The target is a Crp/Fnr family transcriptional regulator from Mailhella, or possibly one domain of it.

Target sequence: MLESGEAPRDMRERLGVCFPELGEQETERLAAATRLSSYAKGEWICVEGGGAAVTCWLLSGHVELLKGSMAGRNTVLHVVRPGHFLDLYGVFGGGVAFLSARALSLCTVLSMENRVFRALLGENMGLAQRVMRALAVRQRMFINKIAVSQGKISVRRRVAGWLLHKARVEKSLVLEEVITREVLAGLLGLSRESLSRQLSRFAQEGIIRLERRAIVLTDEEALRRCLMEE

Starting minibinder: GSLDDFDEESLEEAIEAAEEMLEHLDDAEEIDRIIARFRKRVKNGMQRSLLEVFKIFAEHVDNPEGRDFVREVLQEMLADFRRLRRLLR

The two are predicted to dock like this:
């Protein structure tokens, strides 16, 4: 009875779903260099400045990405949802984590050895395009965070933009809350009180409805107008 | 934090590099020279991150399909940098 064949076959099947761009041989190579890991809520997946020999792909759960952890105050840059990379800088070598990543819930993660993943980027145009697009999106997030940190985007616009983005991503006007208001406030560069106040104002204006574990967008056009007011 | 280090000079250097790369996508040697000049000016983590992005792009401009894709993505990134510049003025 051979157990090793079942483990590689399971990982090949996972990677085939996650990275359909890969051919059979490429999938086998990546599978041999990939591990599945679980992280409990609050657990650090990587810490800025620490060793980073893998590129991580989130299979389940939610992960917050943070910068500035060595200064004792972390800035939440992004909340990663399933089907996305955590920190892409390990892909480029150097072996040093650019960001800290912490589980916001129970998470499962594919950890792919950088040397193998990086080689596949040079060999497979489909994979390369996915990574280049992901990097461009990540740079946009950093740019927006810089603009927020310098006070160039109002609280109203930040909250409206997030609501519209989440609605687009989830393809729904009913937005289930999967992260805490504290994490969301941090993501938007707000105190929890400021976030709550702005959500209440949108609710009073009839733009949203606040429910127990959801935010319902009731006037999407009004939210879009908020993005243009500044 | 390294995000706090990304100043107006860094933004202008990012815009310049992206513009030069877009002008020379069909010239891999010039792309390499543009990246080398940008590397010499890196002083913060965001610039280092952008340098690595540019290096990945450079690896894919010799292939016509890759070149077209890099053009598209680089144009999007340039638009984002220019928007930030307008906001910071």
């Amino acid at each position: 009875m051979l157990e090793s064949g079942e483990a590689p076959r399971d990982m090949r099947e996972r990677l085939g779903v996650c990275f359909p761009e890969l051919g059979e041989q490429e999938t086998e190579r990546l599978a041999a260099a990939t591990r599945l890991s679980s992280y409990a809520k609050g657990e650090w997946i990587c810490v800025e400045g620490g060793g980073a020999a893998v590129t991580c792909w989130l299979l389940s759960g939610h992960v917050e990405l943070l910068k500035g952890s060595m200064a004792g105050r972390n800035t939440v840059l992004h909340v990663v949802r399933p089907g996305h990379f955590l920190d892409l800088y390990g892909v480029f070598g150097g072996g040093v984590a650019f960001l800290s990543a912490r589980a916001l819930s129970l998470c499962t993660v594919l950890s792919m050895e950088n040397r193998v993943f990086r080689a596949l980027l040079g060999e497979n145009m489909g994979l390369a395009q996915r990574v280049m697009r992901a990097l461009a999106v990540r740079q946009r997030m950093f740019i927006n965070k810089i603009a927020v940190s310098q006070g160039k985007i109002s609280v109203r616009r930040r909250v409206a933009g997030w609501l519209l983005h989440k609605a687009r991503v989830e393809k729904s006007l009913v937005l289930e809350e999967v992260i805490t208001r504290e994490v969301l406030a941090g993501l938007l560069g707000l105190s929890r009180e400021s976030l709550s106040r702005q959500l209440s104002r949108f609710a009073q204006e009839g733009i949203i409805r606040l429910e127990r574990r959801a935010i319902v967008l009731t006037d999407e056009e009004a939210l879009r107008r908020c993005l243009m007011e500044e | 934090g390294s995000l706090d280090d990304f100043d107006e000079e860094s933004l202008e250097e990012a815009i310049e590099a992206a513009e030069e790369m877009l002008e020379h996508l069909d010239d891999a040697e010039e792309i390499d020279r543009i990246i080398a000049r940008f590397r010499k000016r890196v002083k913060n983590g965001m610039q280092r991150s952008l340098l690595e992005v540019f290096k990945i792009f450079a690896e894919h401009v010799d292939n016509p399909e890759g070149r077209d894709f890099v053009r598209e993505v680089l144009q999007e990134m340039l638009a984002d940098f220019r928007r930030l510049r307008r906001l910071l003025r």

Every structure and outcome here reflects a computer model's view of the interface; none was measured in a lab.

## Ser2→Glu

Binder Ser2, in the N-terminal loop, grazed the target's Lys67. With glutamate there, predicted affinity fell. Glu2 brushed Lys67 and Ser69 without forming a salt bridge, and such light contacts do not explain the drop.

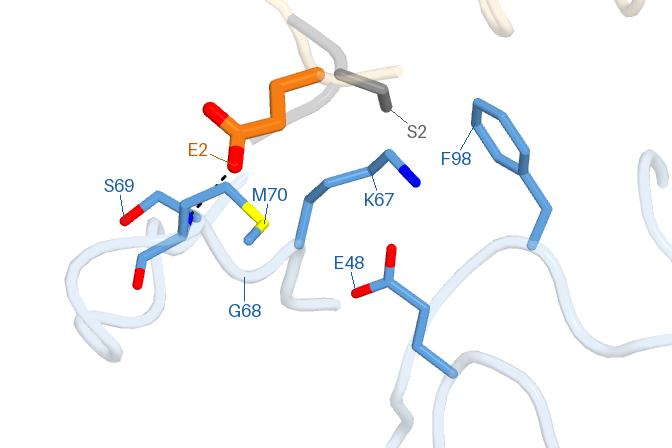
Ser2→Glu near target Lys67 and Ser69, with the old side chain gray, the new one orange and target residues blue. Throughout, dashed lines are the polar contacts of just the one model drawn; the discussion ignores those that don't recur across predictions.

## Ile56→Tyr + Glu76→Gln

Ile56, in binder helix 3, rested on the target's Phe92 and Met132, while Glu76 in helix 4 formed salt bridges with Arg133 and Arg140. The modelled interface deteriorated. Tyr56 traded Phe92 for Ala128, and Gln76 merely lay against Arg140. Lost charge pairing or a hydroxyl in a greasy site could be responsible.

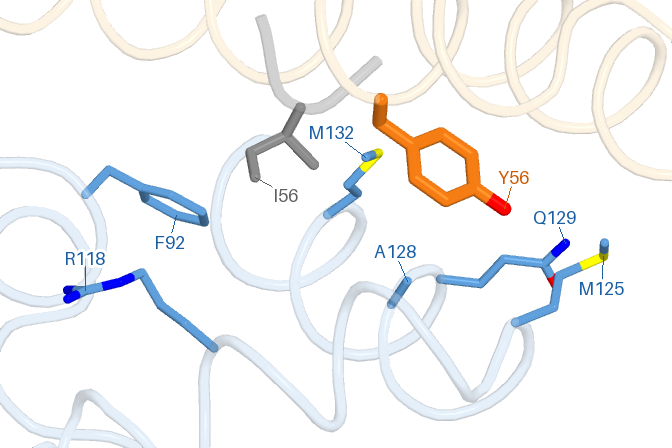
Ile56→Tyr among target Phe92, Ala128 and Met132.

## Phe57→His

Phe57, in binder helix 3, lay against the target's Met132. The variant was predicted to bind far worse. Histidine kept the contact, but its smaller, more polar ring is probably a poor partner for methionine.

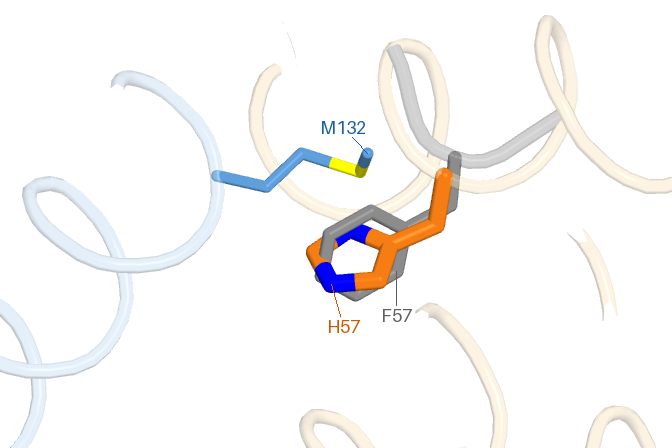
Phe57→His beside target Met132.

## Arg83→Pro

Binder Arg83 hydrogen-bonded to the target's Asn144. Predicted affinity fell sharply. Pro83 made no lasting contact, and binder Leu84 lost the target's Ile146. Proline lacks a backbone NH, so it probably disturbed helix 4 as well.

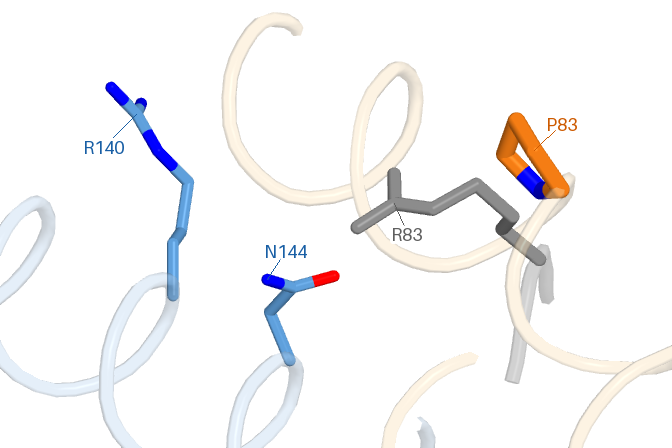
Arg83→Pro near target Arg140 and Asn144.

## Leu50→His

Leu50, in binder helix 3, only skimmed the target's Gln139. The modelled interface was essentially unchanged, and the parent sequence stayed. His50 hydrogen-bonded to Gln139, perhaps gaining no more than it cost to shed water.

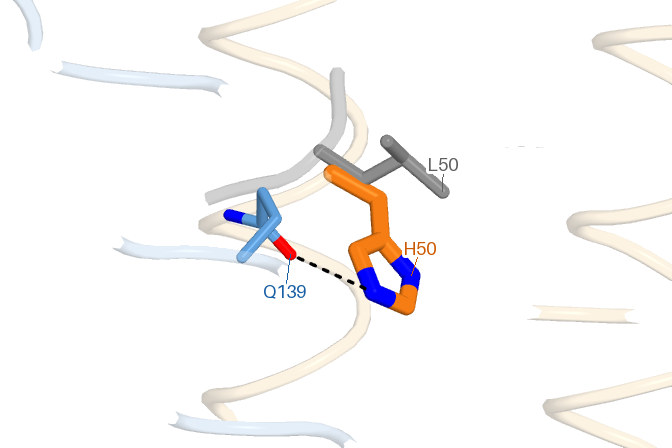
Leu50→His beside target Gln139.

## Glu72→Val + Glu76→Val + Asp80→Asn

These acids along binder helix 4 formed salt bridges with the target: Glu72 with Arg133, Asp80 with Arg140, and Glu76 with both. The modelled interface deteriorated badly. The binder shifted, and although Asn80 hydrogen-bonded to Gln139, the valines made little or no contact. Stripping the acids from opposite two arginines is a likely cause.

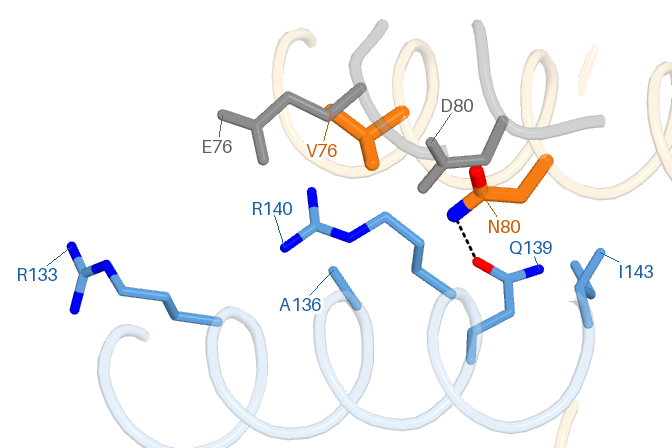
Glu76→Val and Asp80→Asn near target Arg133, Gln139 and Arg140.

## Glu72→Ala + Val73→Leu

Binder Glu72 paired with the target's Arg133, and Val73 only just reached Met132, Arg133 and Ala136. Predicted affinity rose, and this variant became the parent sequence. Ala72 gave up the salt bridge, while Leu73 settled against Met132 and Arg133. Leucine's longer reach may have filled a gap, and both new residues favor helices, though their contributions cannot be separated.

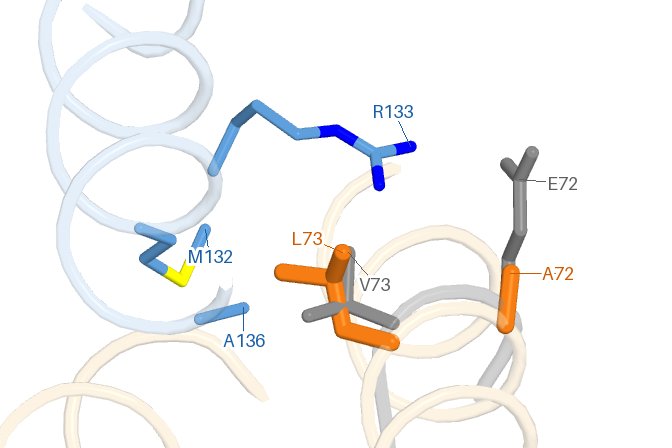
Glu72→Ala and Val73→Leu near target Met132, Arg133 and Ala136.

## Val53→Tyr

In the new parent sequence, Val53 of helix 3 lightly touched the target's Tyr89, Leu135 and Gln139. The variant was predicted to bind much worse. Tyr53 pressed against Leu135 and Gln139, and binder Ser49 lost its hydrogen bond to Gln139. The ring was probably too bulky here.

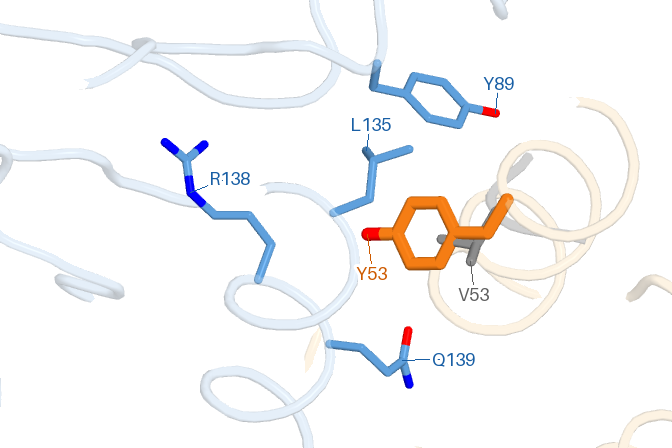
Val53→Tyr near target Tyr89, Leu135 and Gln139.

## Val53→Ala + Phe57→Tyr + Leu84→Ile

Binder Val53 sat loosely by the target's Leu135, Phe57 met Met132, and Leu84 spanned Ile143, Ile146 and Ala147. Predicted affinity fell. Ala53 found Phe92, but Tyr57 only grazed Met125 and Met132, and Ile84 kept just Ile143. Thinner hydrophobic packing may explain the result, with no single change clearly to blame.

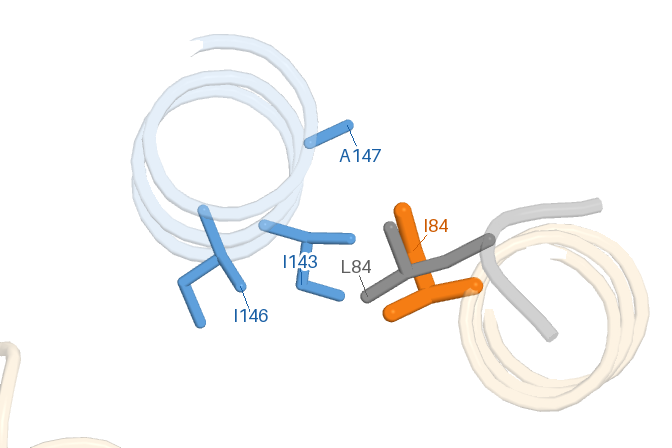
Leu84→Ile beside target Ile143, Ile146 and Ala147.

## Phe69→His + Asp80→Ser + Leu87→Ile

Along binder helix 4, Phe69 covered the target's Gln129 and Met132, Asp80 paired with Arg140, and Leu87 touched Lys152. The modelled interface deteriorated markedly, and the binder moved. His69 hydrogen-bonded to Gln129 but left Met132, Ser80 lost the salt bridge, and Ile87 met Ala147 and made a backbone hydrogen bond to Lys152. The losses apparently outweighed the new bonds.

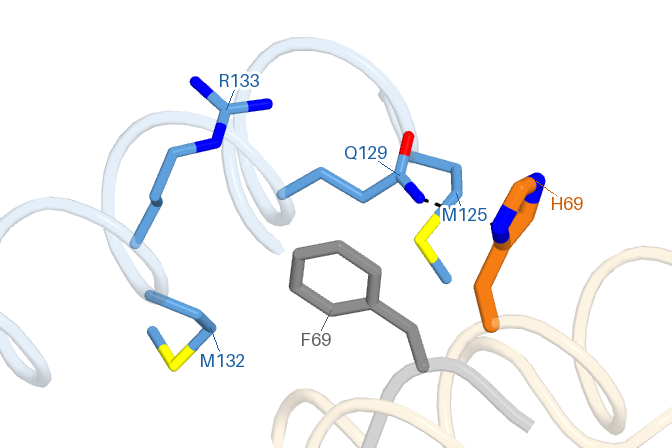
Phe69→His near target Met125, Gln129 and Met132.

## Phe69→Leu

This time binder Phe69, the ring against the target's Gln129 and Met132, was changed alone. Predicted affinity fell steeply. Leu69 kept both partners, but neighboring Val70 lost Met132. Being hydrophobic seems insufficient here; phenylalanine's broad, flat face probably matters.

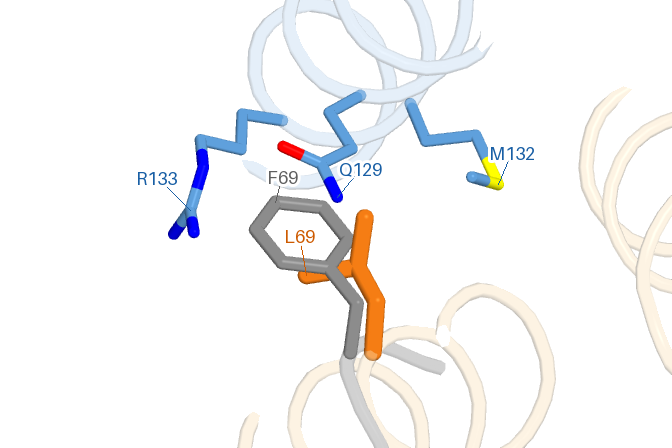
Phe69→Leu beside target Gln129 and Met132.

## Asp4→Val + Leu50→Phe + Leu73→Trp

Binder Asp4 had no lasting contact, Leu50 now rested on the target's Gln139, and Leu73 lay against Met132 and Arg133. This variant was predicted to bind far worse. Val4 reached Ile146, but Phe50 lost contact and Trp73 kept only Met132. The binder shifted, possibly to accommodate the larger rings.

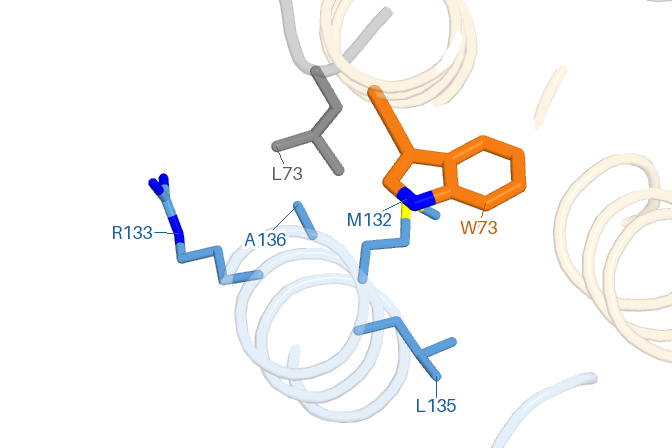
Leu73→Trp near target Met132, Arg133 and Ala136.

## Gly1→Tyr + Asn63→Phe + Leu84→Met

Binder Gly1 had no regular partner, Asn63 in the loop after helix 3 touched the target's Met125, and Leu84 met Ile143, Ile146 and Ala147. The modelled interface deteriorated greatly. Tyr1 grazed Lys67, Phe63 lost Met125, and Met84 kept leucine's partners, while binder Leu88 lost Gln150. These modest differences do not readily explain so large a drop.

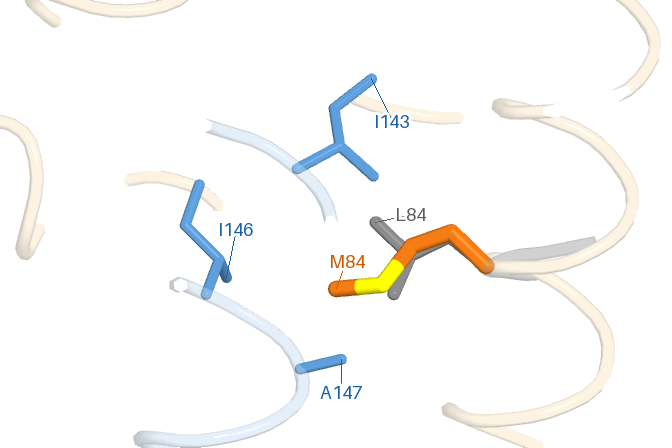
Leu84→Met beside target Ile143, Ile146 and Ala147.

## Ile56→Phe

Binder Ile56 still sat against the target's Phe92 and Met132. The modelled interface improved, giving a new parent sequence. Phe56 kept both contacts and added Leu121, Ala128 and Val131, apparently filling a hydrophobic pocket more completely. The earlier tyrosine may have suffered from its hydroxyl or from the accompanying Glu76→Gln.

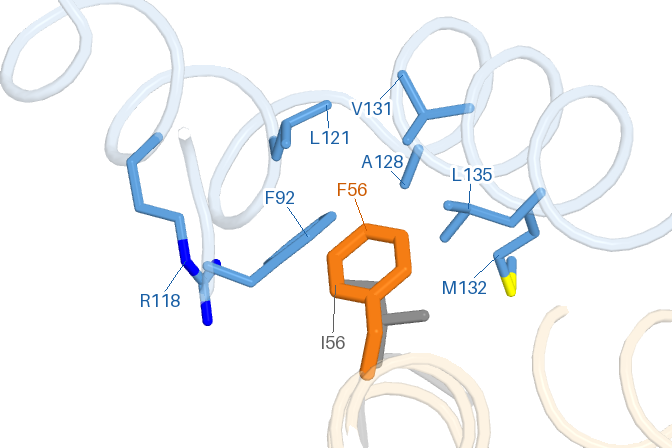
Ile56→Phe among target Phe92, Leu121, Ala128, Val131 and Met132.

## Arg48→Gln + Ser49→Tyr + Glu52→Ile

In binder helix 3, Arg48 made no lasting contact, Ser49 touched the target's Tyr89 and Phe98 and hydrogen-bonded to Gln139, and Glu52 lay against Phe92. Predicted affinity rose, and all three changes entered the parent sequence.

Tyr49 stretched across Phe98, Leu135, Arg138, Gln139 and Phe142, hydrogen-bonding to the backbone of Leu135. Ile52 met Tyr89 and Phe92, and Gln48 brushed Tyr89. Better nonpolar coverage of this aromatic patch probably helped, though no change was tested alone.

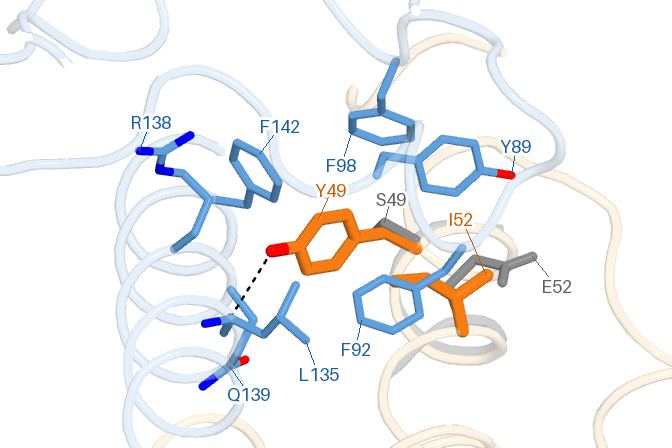
Ser49→Tyr and Glu52→Ile against target Tyr89, Phe92, Phe98, Leu135 and Phe142.

## Ser2→Glu + Phe57→Tyr

Binder Ser2 now rested on the target's Ser69, and Phe57 remained against Met132. Predicted affinity held about steady, and neither change was kept. Both new residues retained those contacts. Tyrosine preserves the six-membered ring that histidine lacked, which may explain the tolerance; the earlier cost of Glu2 was not evident in this combination.

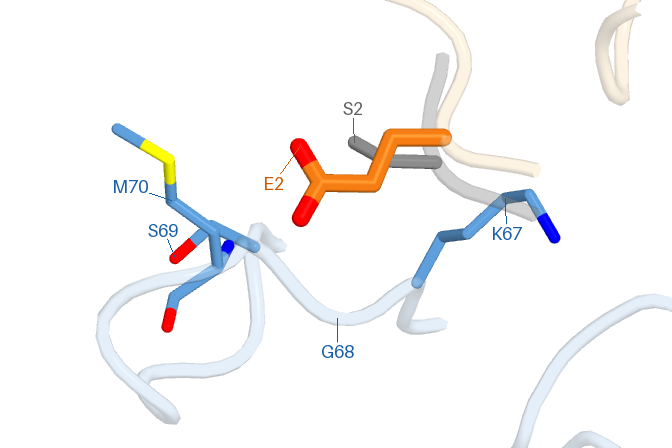
Ser2→Glu near target Lys67 and Ser69.

## Val70→Thr + Leu73→Met

Binder Val70 skimmed the target's Met132, while Leu73 lay against Met132 and Arg133. The variant was predicted to bind about equally well, so the parent sequence stayed. Thr70 and Met73 reproduced those contacts, probably because each is close in size to the residue it replaced.

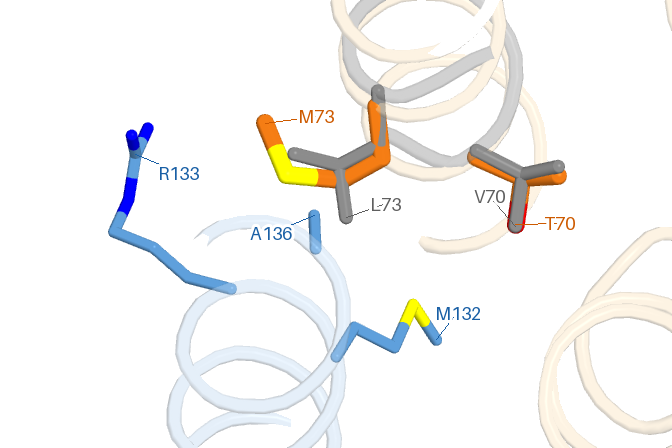
Val70→Thr and Leu73→Met near target Met132, Arg133 and Ala136.

## What this target wants

The best design carried Arg48→Gln + Ser49→Tyr + Glu52→Ile + Ile56→Phe + Glu72→Ala + Val73→Leu. It had a confidently modelled interface and was predicted to bind far better than the starting minibinder.

Final sequence: GSLDDFDEESLEEAIEAAEEMLEHLDDAEEIDRIIARFRKRVKNGMQQYLLIVFKFFAEHVDNPEGRDFVRALLQEMLADFRRLRRLLR

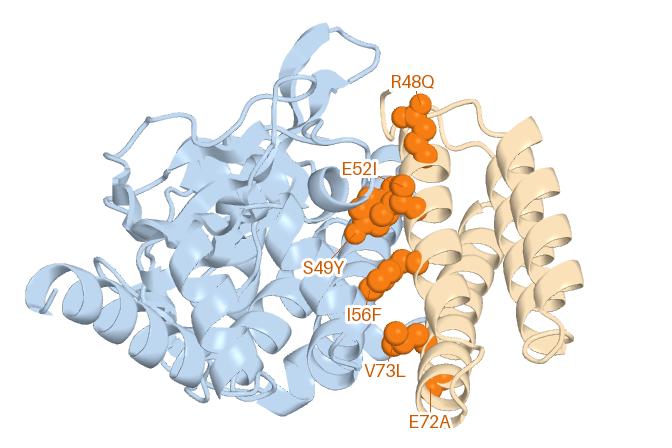
The whole final complex, with the target pale blue, the binder pale orange and the changed side chains as orange spheres.

The predictions favor a hydrophobic core around the target's Met132: phenylalanine at binder positions 56 and 69, phenylalanine or perhaps tyrosine at 57, and leucine or methionine at 73. Nearby, they favor binder Tyr49 and Ile52 over the target's aromatic patch of Tyr89, Phe92, Phe98 and Phe142, with a compact valine at 53.

Along helix 4, they favor keeping binder Glu76 and Asp80 opposite the target's Arg133 and Arg140, Arg83 by Asn144, and Leu84 against Ile143, Ile146 and Ala147. The evidence for the acids and Leu84 comes from combined changes, and the Glu72 salt bridge was dispensable alongside Leu73.

The predictions argue against histidine at binder position 57, leucine at 69, tyrosine at 53 and proline at 83. Less directly, they also discourage histidine at 69, tryptophan at 73 and removing the helix 4 acids together.